# A nanobody on the helix and strand surface of Prp

The surface covered by this nanobody (VHH) runs along a helix of the target, the clostridial ribosomal processing cysteine protease Prp, and across to a neighbouring strand. CDR3 lies at one end of the helix, CDR1 near its middle, and CDR2 spans helix and strand. All structures and outcomes here are computed predictions, not measurements.

Target sequence: MVRVEIFEDDAGRIAAFQVEGHAGFGESGEDLVCAAVSVLTQTAVLGLEHHLDASPEVEVDKGRLRCTLPVLTVKNAERAEVILRTMYLGLMAIAENYDQYIQVKMRRWTGC

Starting nanobody: EVQLVESGGGLVQAGGSLRLSCVASGIGAIIIKMAWYRQPPGNERDWVATILLKYTNYADSVKGRFTVSRDNAKNTLYLQMNSLEPEDTATYYCWDDLRQIWGQGTLVTVSS

This is the structural model for those sequences.
Amino acid sequence: MVRVEIFEDDAGRIAAFQVEGHAGFGESGEDLVCAAVSVLTQTAVLGLEHHLDASPEVEVDKGRLRCTLPVLTVKNAERAEVILRTMYLGLMAIAENYDQYIQVKMRRWTGC
Amino acid sequence: EVQLVESGGGLVQAGGSLRLSCVASGIGAIIIKMAWYRQPPGNERDWVATILLKYTNYADSVKGRFTVSRDNAKNTLYLQMNSLEPEDTATYYCWDDLRQIWGQGTLVTVSS
Repeated sequence: MVRVEIFEDDAGRIAAFQVEGHAGFGESGEDLVCAAVSVLTQTAVLGLEHHLDASPEVEVDKGRLRCTLPVLTVKNAERAEVILRTMYLGLMAIAENYDQYIQVKMRRWTGC
Repeated sequence: EVQLVESGGGLVQAGGSLRLSCVASGIGAIIIKMAWYRQPPGNERDWVATILLKYTNYADSVKGRFTVSRDNAKNTLYLQMNSLEPEDTATYYCWDDLRQIWGQGTLVTVSS
């Protein structure tokens, strides 16, 4: 099962996300979900690196990705929200039909 | 379709060095999150290193000796292996996390 945690700050903006629990040798439906999640989350990181003046904090591990936004200007915070909210919408669309393979949870961001 | 082809494996004496390459070919062969794994003879496939854009991480057993890098112009992932030991003998595999595909592997043999 792929587990996605999305962390929102007090303004309701996404401040961080974490993905874990990849199934490296799964069959049909599980492989499809893993590929879709990988595309959405990795494209989001690519977008943040490309469009922001400050790099996100990214931690990679075996089957784990964590991305945390730095302190941003107002303009860059708006860009980051668009990118990350689009990622979130895509993840939720997948989860609607594949809840046995993916779980998306919204959490309150507490600074770390 | 995207394919991964590893190369650069061979026979090397302990203390030596090798550089492995993994070429991602095909239409739209953009690499984002890539990894190296290895499978020692008669054993399971073990994680070696991960690279996501500029971010890297390594298994403890290779930290300080191995370096993962990439050349975006060539869609190529590299693994520089220094101070090789007989225990590094394995088939080395490239993993594309975005597409959930493996390469066919390249054999590295480290003799004493």

Numbering is sequential along each chain, with no antibody scheme applied. Each step mutates the running best, initially the starting nanobody, and is compared with it.

## The CDR loops along helix and strand

Step 1, D97R/L98F in CDR3, ranks far worse. Binder Asp97 hydrogen-bonds to target Ser38 and Gln42, and Leu98 rests against target Val39 and Gln42. The variant cannot be placed reliably, so its contacts are unknown. Reversed charge and added bulk could each disturb this close fit.

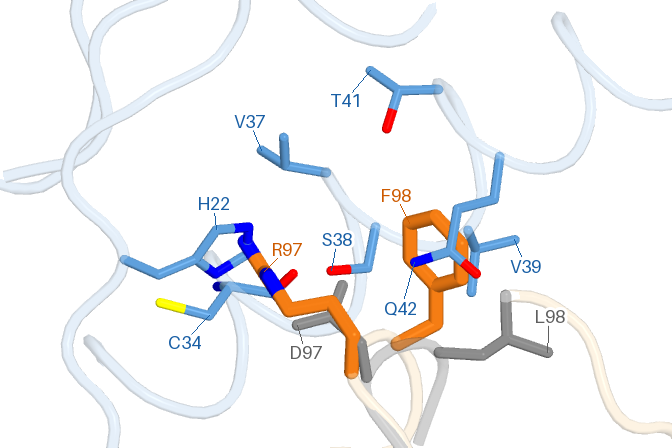
D97R/L98F near target Ser38, Val39 and Gln42, overlaid on the earlier pose, with old side chains gray, new ones orange and target residues blue. In every panel, a dashed line is a polar contact in that particular model; the text follows the consensus of the predictions, so the two can differ.

Step 2, K54E/Q100Y, comes out behind in the prediction. Lys54 in CDR2 hydrogen-bonds to target Ser55, while Gln100 in CDR3 sits against target Cys34 and Ala35. The variant's position is uncertain, and the charge reversal cannot be separated from the larger ring.

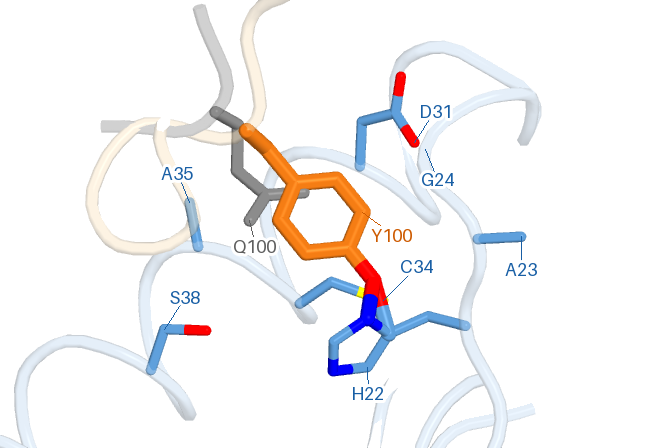
Q100Y near target Cys34 and Ala35.

Step 3, L53I/Y55G in CDR2, is predicted to be severely damaging. Binder Leu53 contacts target Leu46 and Glu49. Tyr55 lies against target Glu49 and Val58, hydrogen-bonding to Glu49 and the Pro56 backbone. No dependable pose emerges. Glycine removes that entire side chain and may loosen the loop, though isoleucine could also contribute.

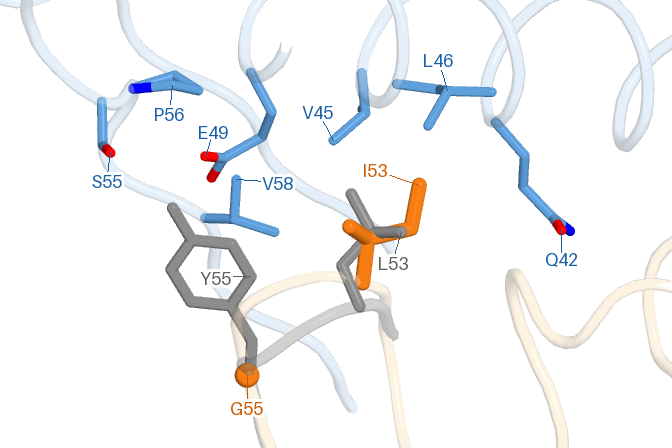
L53I/Y55G overlaid on the earlier pose, near target Leu46, Glu49 and Val58.

With Y55N alone in step 4, predicted binding is weaker and the placement is unresolved. Asparagine can form hydrogen bonds, but probably lacks tyrosine's reach toward target Glu49.

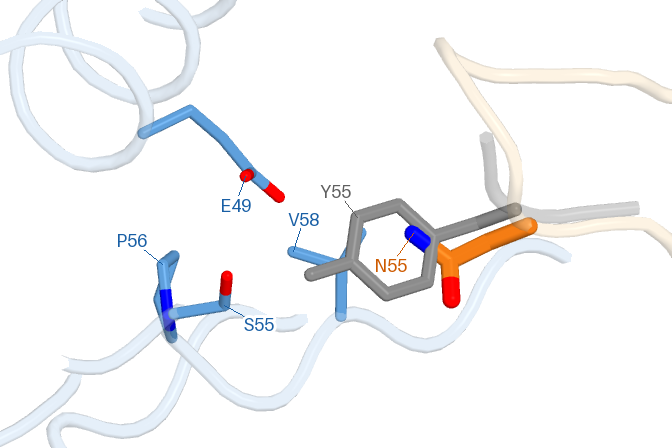
Y55N near target Glu49, Pro56 and Val58.

Step 5, T56F/N57I in CDR2, ranks much worse. Binder Thr56 only grazes target Val60, whereas Asn57 leans on it and hydrogen-bonds to its backbone. Isoleucine's side chain cannot make such a bond, a plausible cost, but the pair yields no trustworthy pose to confirm this.

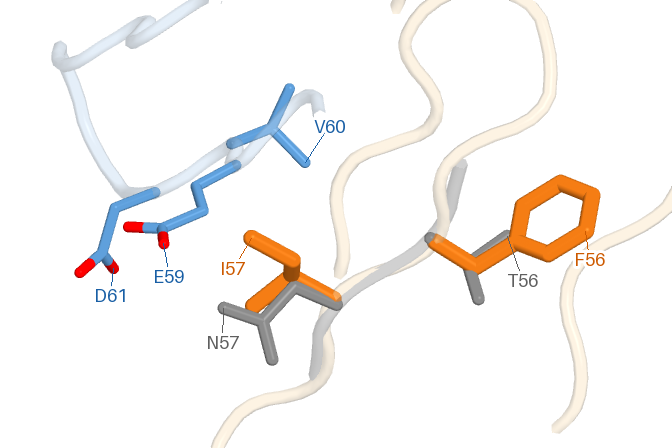
T56F/N57I overlaid on the earlier pose, near target Glu59, Val60 and Asp61.

Step 6, K54R/Q100D, is computed to be unfavorable. Arginine preserves the positive charge beside target Ser55, while aspartate shortens the side chain facing target Cys34 and Ala35 and brings a negative charge near target Asp31. Repulsion is conceivable, but the binder's placement is unclear and neither mutation is tested alone.

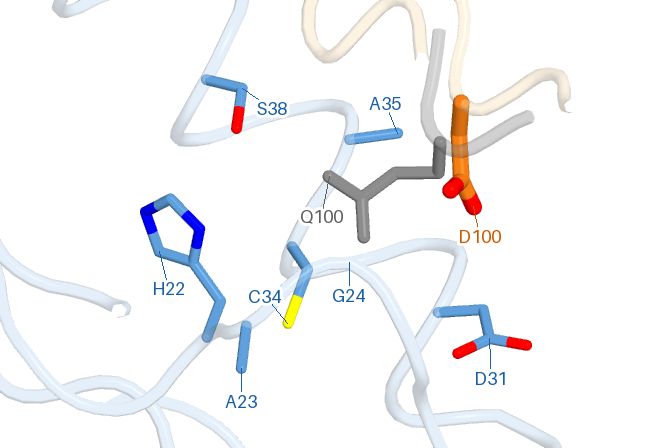
Q100D near target Asp31, Cys34 and Ala35.

For Y55I/L98N in step 7, predicted binding is far weaker. Isoleucine gives up the tyrosine's hydrogen bonds, and asparagine puts a polar amide where leucine meets target Val39. Either could explain the drop, and the model settles on no clear arrangement.

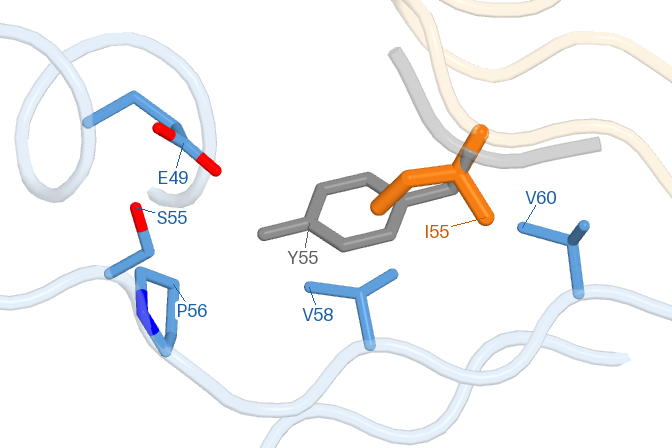
Y55I overlaid on the earlier pose, near target Glu49, Pro56 and Val58.

Step 8, K33V in CDR1, ranks worse. Binder Lys33 lies along target Gln42 and hydrogen-bonds to it through its own backbone. Valine retains that backbone, so its short, branched side chain may be the problem, although no reliable pose shows how.

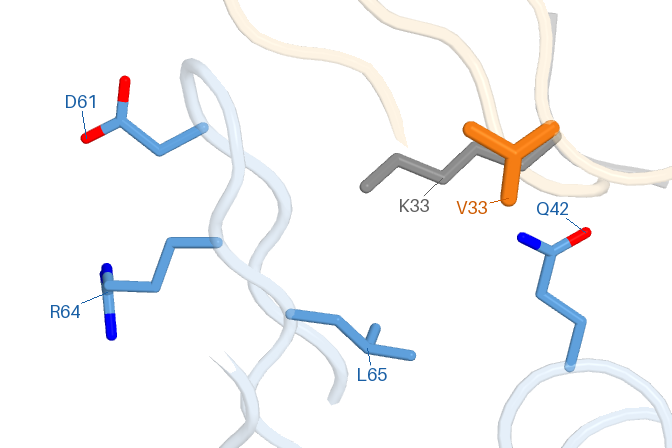
K33V near target Gln42, Arg64 and Leu65.

## The surface around target Gln42 and Leu46

Step 9, L52F/L98V, comes out ahead in the prediction and becomes the running best. In CDR2, Leu52 contacts target Val45, Val60 and Leu65. Phe52 keeps these and adds target Gln42 and Val58, suggesting that the ring better fills the hydrophobic space between helix and strand. The smaller Val98 only brushes the helix.

Elsewhere, binder Lys33 gains a hydrogen bond to the target Arg64 backbone and Trp95 meets target Gly24, while Lys54 loses its bond and Leu53 slips off target Glu49. Neither mutation can take sole credit.

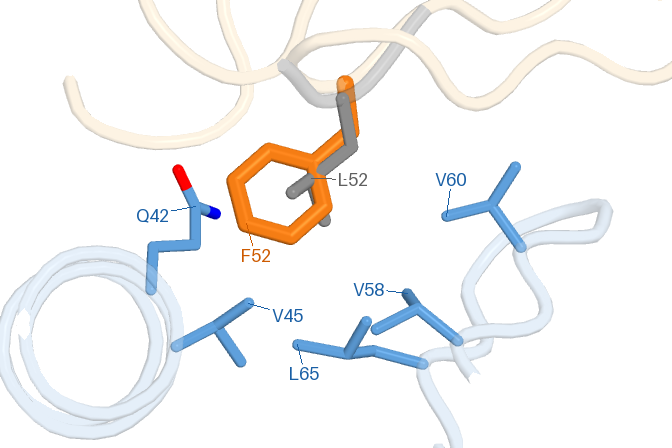
L52F among target Gln42, Val45, Val58, Val60 and Leu65.

Step 10, I32Y in CDR1, is predicted to be strongly advantageous and is carried forward. Ile32 rests only on target Gln42. Tyr32 keeps that contact, extends to target Leu46 and hydrogen-bonds to target Thr43. An aromatic ring with a polar tip appears well matched to this mixed patch. Binder Val98 also settles against target Ser38 and Val39, although Lys33 eases away from target Gln42 and Phe52 from target Val58.

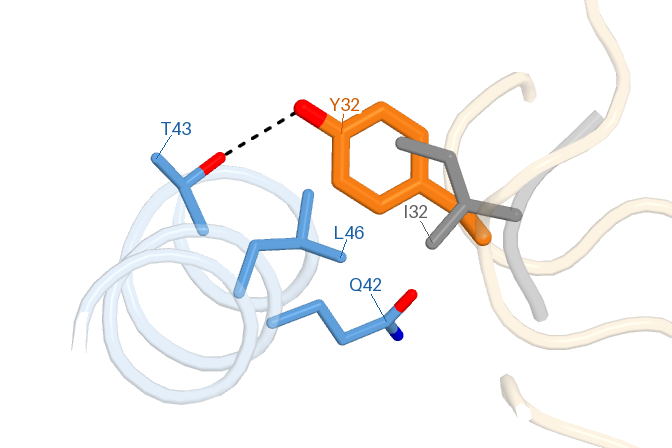
I32Y beside target Gln42, Thr43 and Leu46.

Step 11, L53M, is predicted to be tolerated, ranking about the same. Methionine covers target Leu46 and Glu49 just as leucine does, so either hydrophobic chain seems adequate. The running best keeps Leu53.

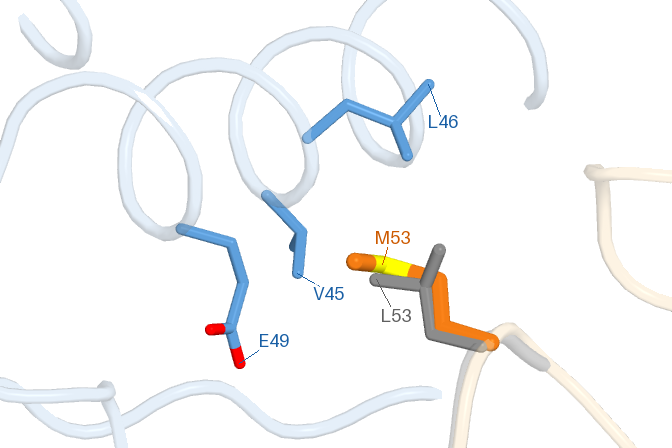
L53M beside target Leu46 and Glu49.

## The target strand at Val58 and Val60

Step 12, Y55S, ranks worse. Binder Tyr55 hydrogen-bonds to target Glu49 and the Pro56 backbone. Serine trades these for a bond to the target Val58 backbone and stays in contact with that residue. Binder Phe52 gains target Leu46, while framework Trp47 loses target Asp61. The exchange apparently falls short of what tyrosine provides.

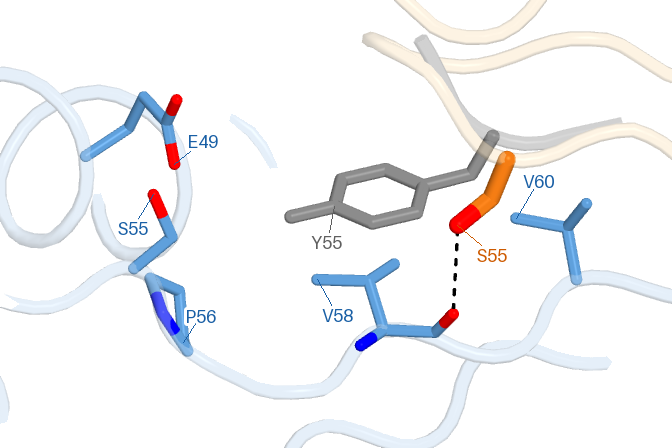
Y55S near target Glu49, Pro56 and Val58.

Step 13, K33M/Y55S, ranks better, and both mutations enter the running best. Met33 keeps the backbone hydrogen bond to target Gln42, gives up lysine's bond to the target Arg64 backbone and contacts target Val60. Binder Ser55 again bonds to the target Val58 backbone and now also meets Val60. Phe52 shifts from target Val60 toward Leu46 and Val58.

This variant differs from that of step 12 only by K33M, so methionine accounts for the gain when serine is present. Its effect alongside Tyr55 is untested. Methionine probably offers hydrophobic reach that the valine of step 8 lacks.

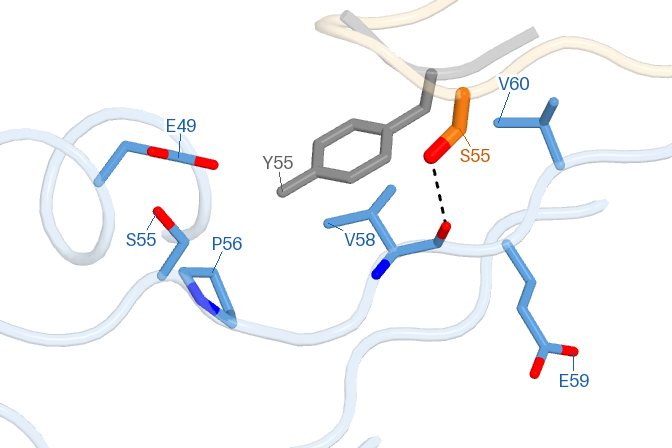
Y55S near target Val58, Glu59 and Val60.

## CDR1 and CDR2 against the helix

With Y32K in step 14, predicted binding is weaker. Tyr32 covers target Gln42, Thr43 and Leu46 and hydrogen-bonds to Thr43, whereas lysine merely skims Gln42. Binder Phe52 also loses target Leu46 and Val58. Length and polarity seem unable to replace the ring's broad surface.

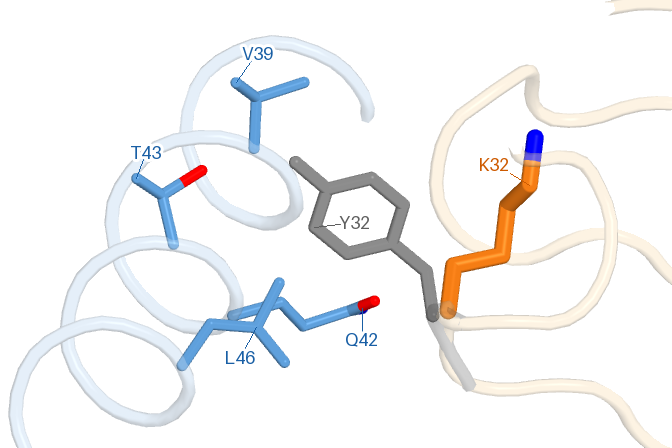
Y32K near target Gln42, Thr43 and Leu46.

Step 15, F52S, is computed to be highly unfavorable. Phe52 bridges target Gln42, Val45, Leu46, Val58 and Leu65. The serine variant has no well-defined position, but such a small polar residue would presumably leave this hydrophobic space unfilled.

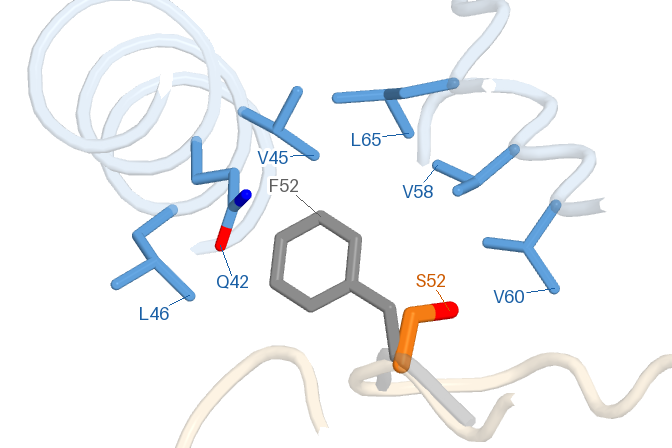
F52S overlaid on the earlier pose, among target Val45, Leu46, Val58 and Leu65.

Step 16, I31V in CDR1, leaves the ranking essentially unchanged. Both side chains make only glancing contact with target Leu46, so losing a methyl group probably matters little. Ile31 stays.

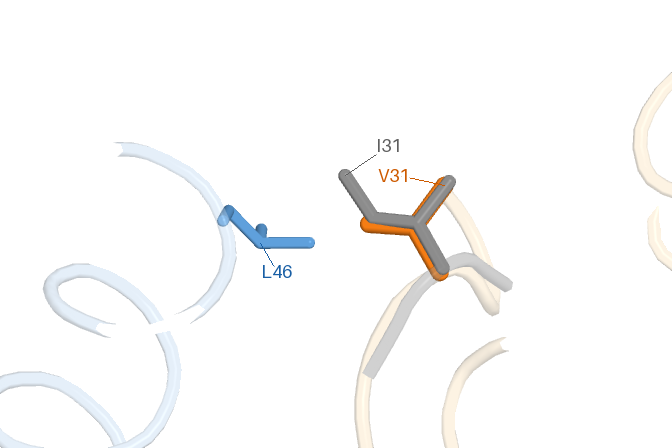
I31V near target Leu46.

## The flanks of the site in CDR2 and CDR3

Step 17, N57Y/V98P, falls far behind in the prediction. Tyr57 spreads over target Val58, Glu59 and Val60, bonding to the Val58 backbone where Asn57 bonds to that of Val60. Pro98 only brushes the helix, where Val98 sits against target Ser38 and Val39.

Binder Met33 gains contact with target Gln42, but Phe52 loses target Leu46 and Leu65, and framework Arg45 leaves target Phe25. Wider contact on the strand may come at the expense of the centre, or proline may distort CDR3.

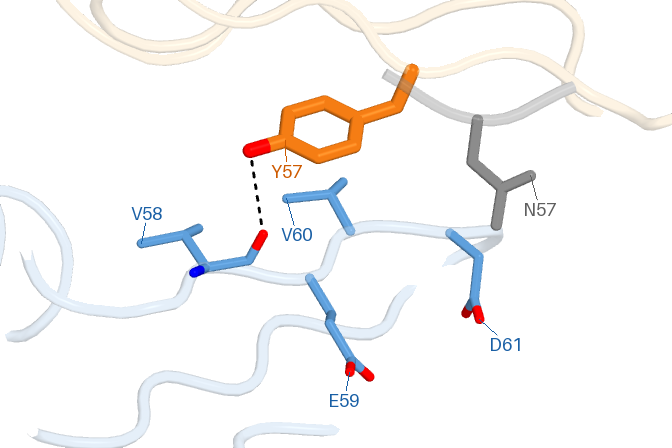
N57Y along target Val58, Glu59 and Val60.

Step 18, S55P/D97E, is predicted to be very damaging. Proline still touches target Val58 but loses serine's hydrogen bond there and its contact with target Val60. Glu97 contacts and hydrogen-bonds to target His22, abandoning Asp97's bonds to target Ser38 and Gln42. Binder Phe52 also loses target Val58. Retaining the charge does not preserve the bonding geometry, though either mutation may drive the decline.

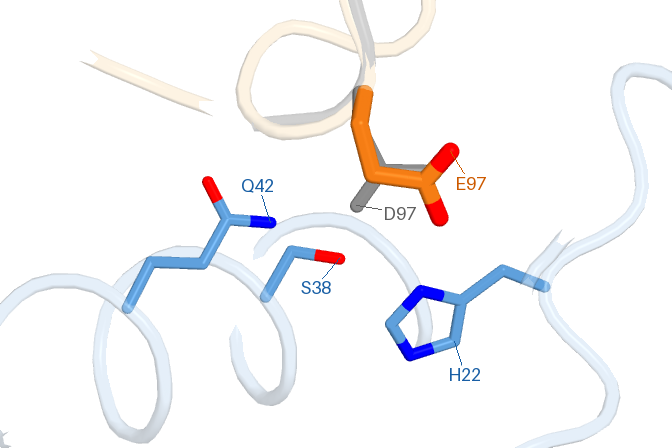
D97E near target His22, Ser38 and Gln42.

Step 19, F52I/T56F, ranks far worse. Ile52 reaches only target Gln42 and Val60, giving up the ring's contacts with Val45, Leu46, Val58 and Leu65. Phe56 finds no lasting partner where Thr56 grazes target Val60, and binder Arg45 loses target Phe25. The poorer filling at position 52 is a likely cause, but T56F also appears in the unfavorable step 5 and may contribute.

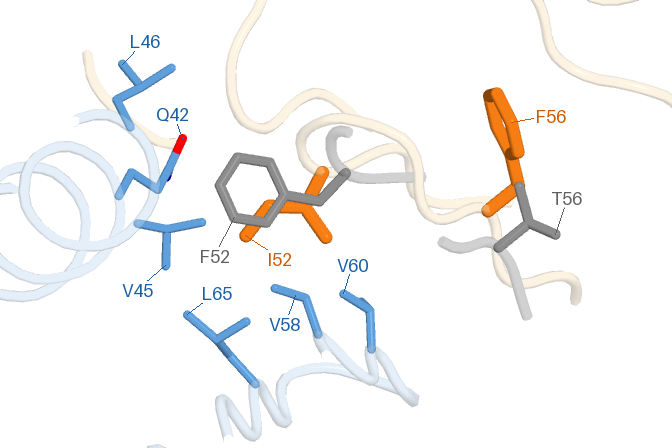
F52I/T56F near target Val45, Leu46, Val58 and Val60.

## What the predictions favor on this surface

The best design overall comes from step 13 and carries I32Y/K33M/L52F/Y55S/L98V. It ranks far better than the start, with a confidently predicted interface.

Best design: EVQLVESGGGLVQAGGSLRLSCVASGIGAIIYMMAWYRQPPGNERDWVATIFLKSTNYADSVKGRFTVSRDNAKNTLYLQMNSLEPEDTATYYCWDDVRQIWGQGTLVTVSS

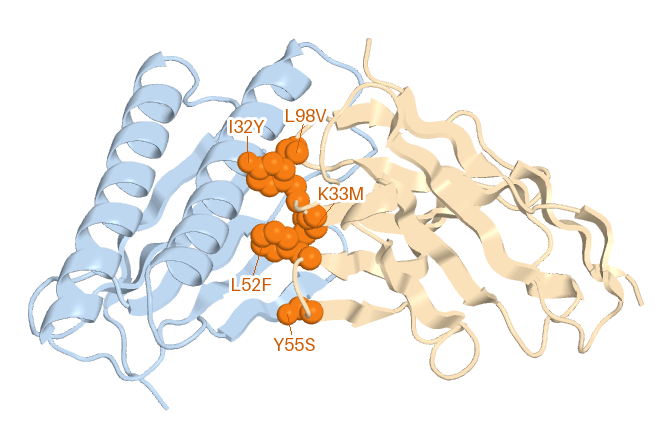
The whole complex, with the target pale blue, the binder pale orange and side chains that differ from the start as orange spheres.

The predictions favor aromatic residues at the centre: binder Tyr32 lying across the helix and bonding to target Thr43, and Phe52 filling the space between helix and strand. Position 33 suits a long, unbranched hydrophobic chain reaching target Val60. Position 53 accepts leucine or methionine, and position 31 isoleucine or valine.

Around this centre, the best design uses short polar side chains: binder Asp97 for target Ser38 and Gln42, and Ser55 and Asn57 for the strand backbone. Ser55 comes out ahead only together with Met33. Binder Val98 and Gln100 cover the helix near target Val39 and Cys34, while Arg45, Trp47, Trp95 and Trp102 contact the flanking target loops and strand but remain untested.

The clearest things to avoid are serine at binder position 52, lysine at 32, valine at 33, and replacing Tyr55 with a short polar residue on its own. Replacing Asp97 or Asn57, or introducing proline at 55 or 98, also looks risky in the predictions, though that evidence comes only from paired mutations.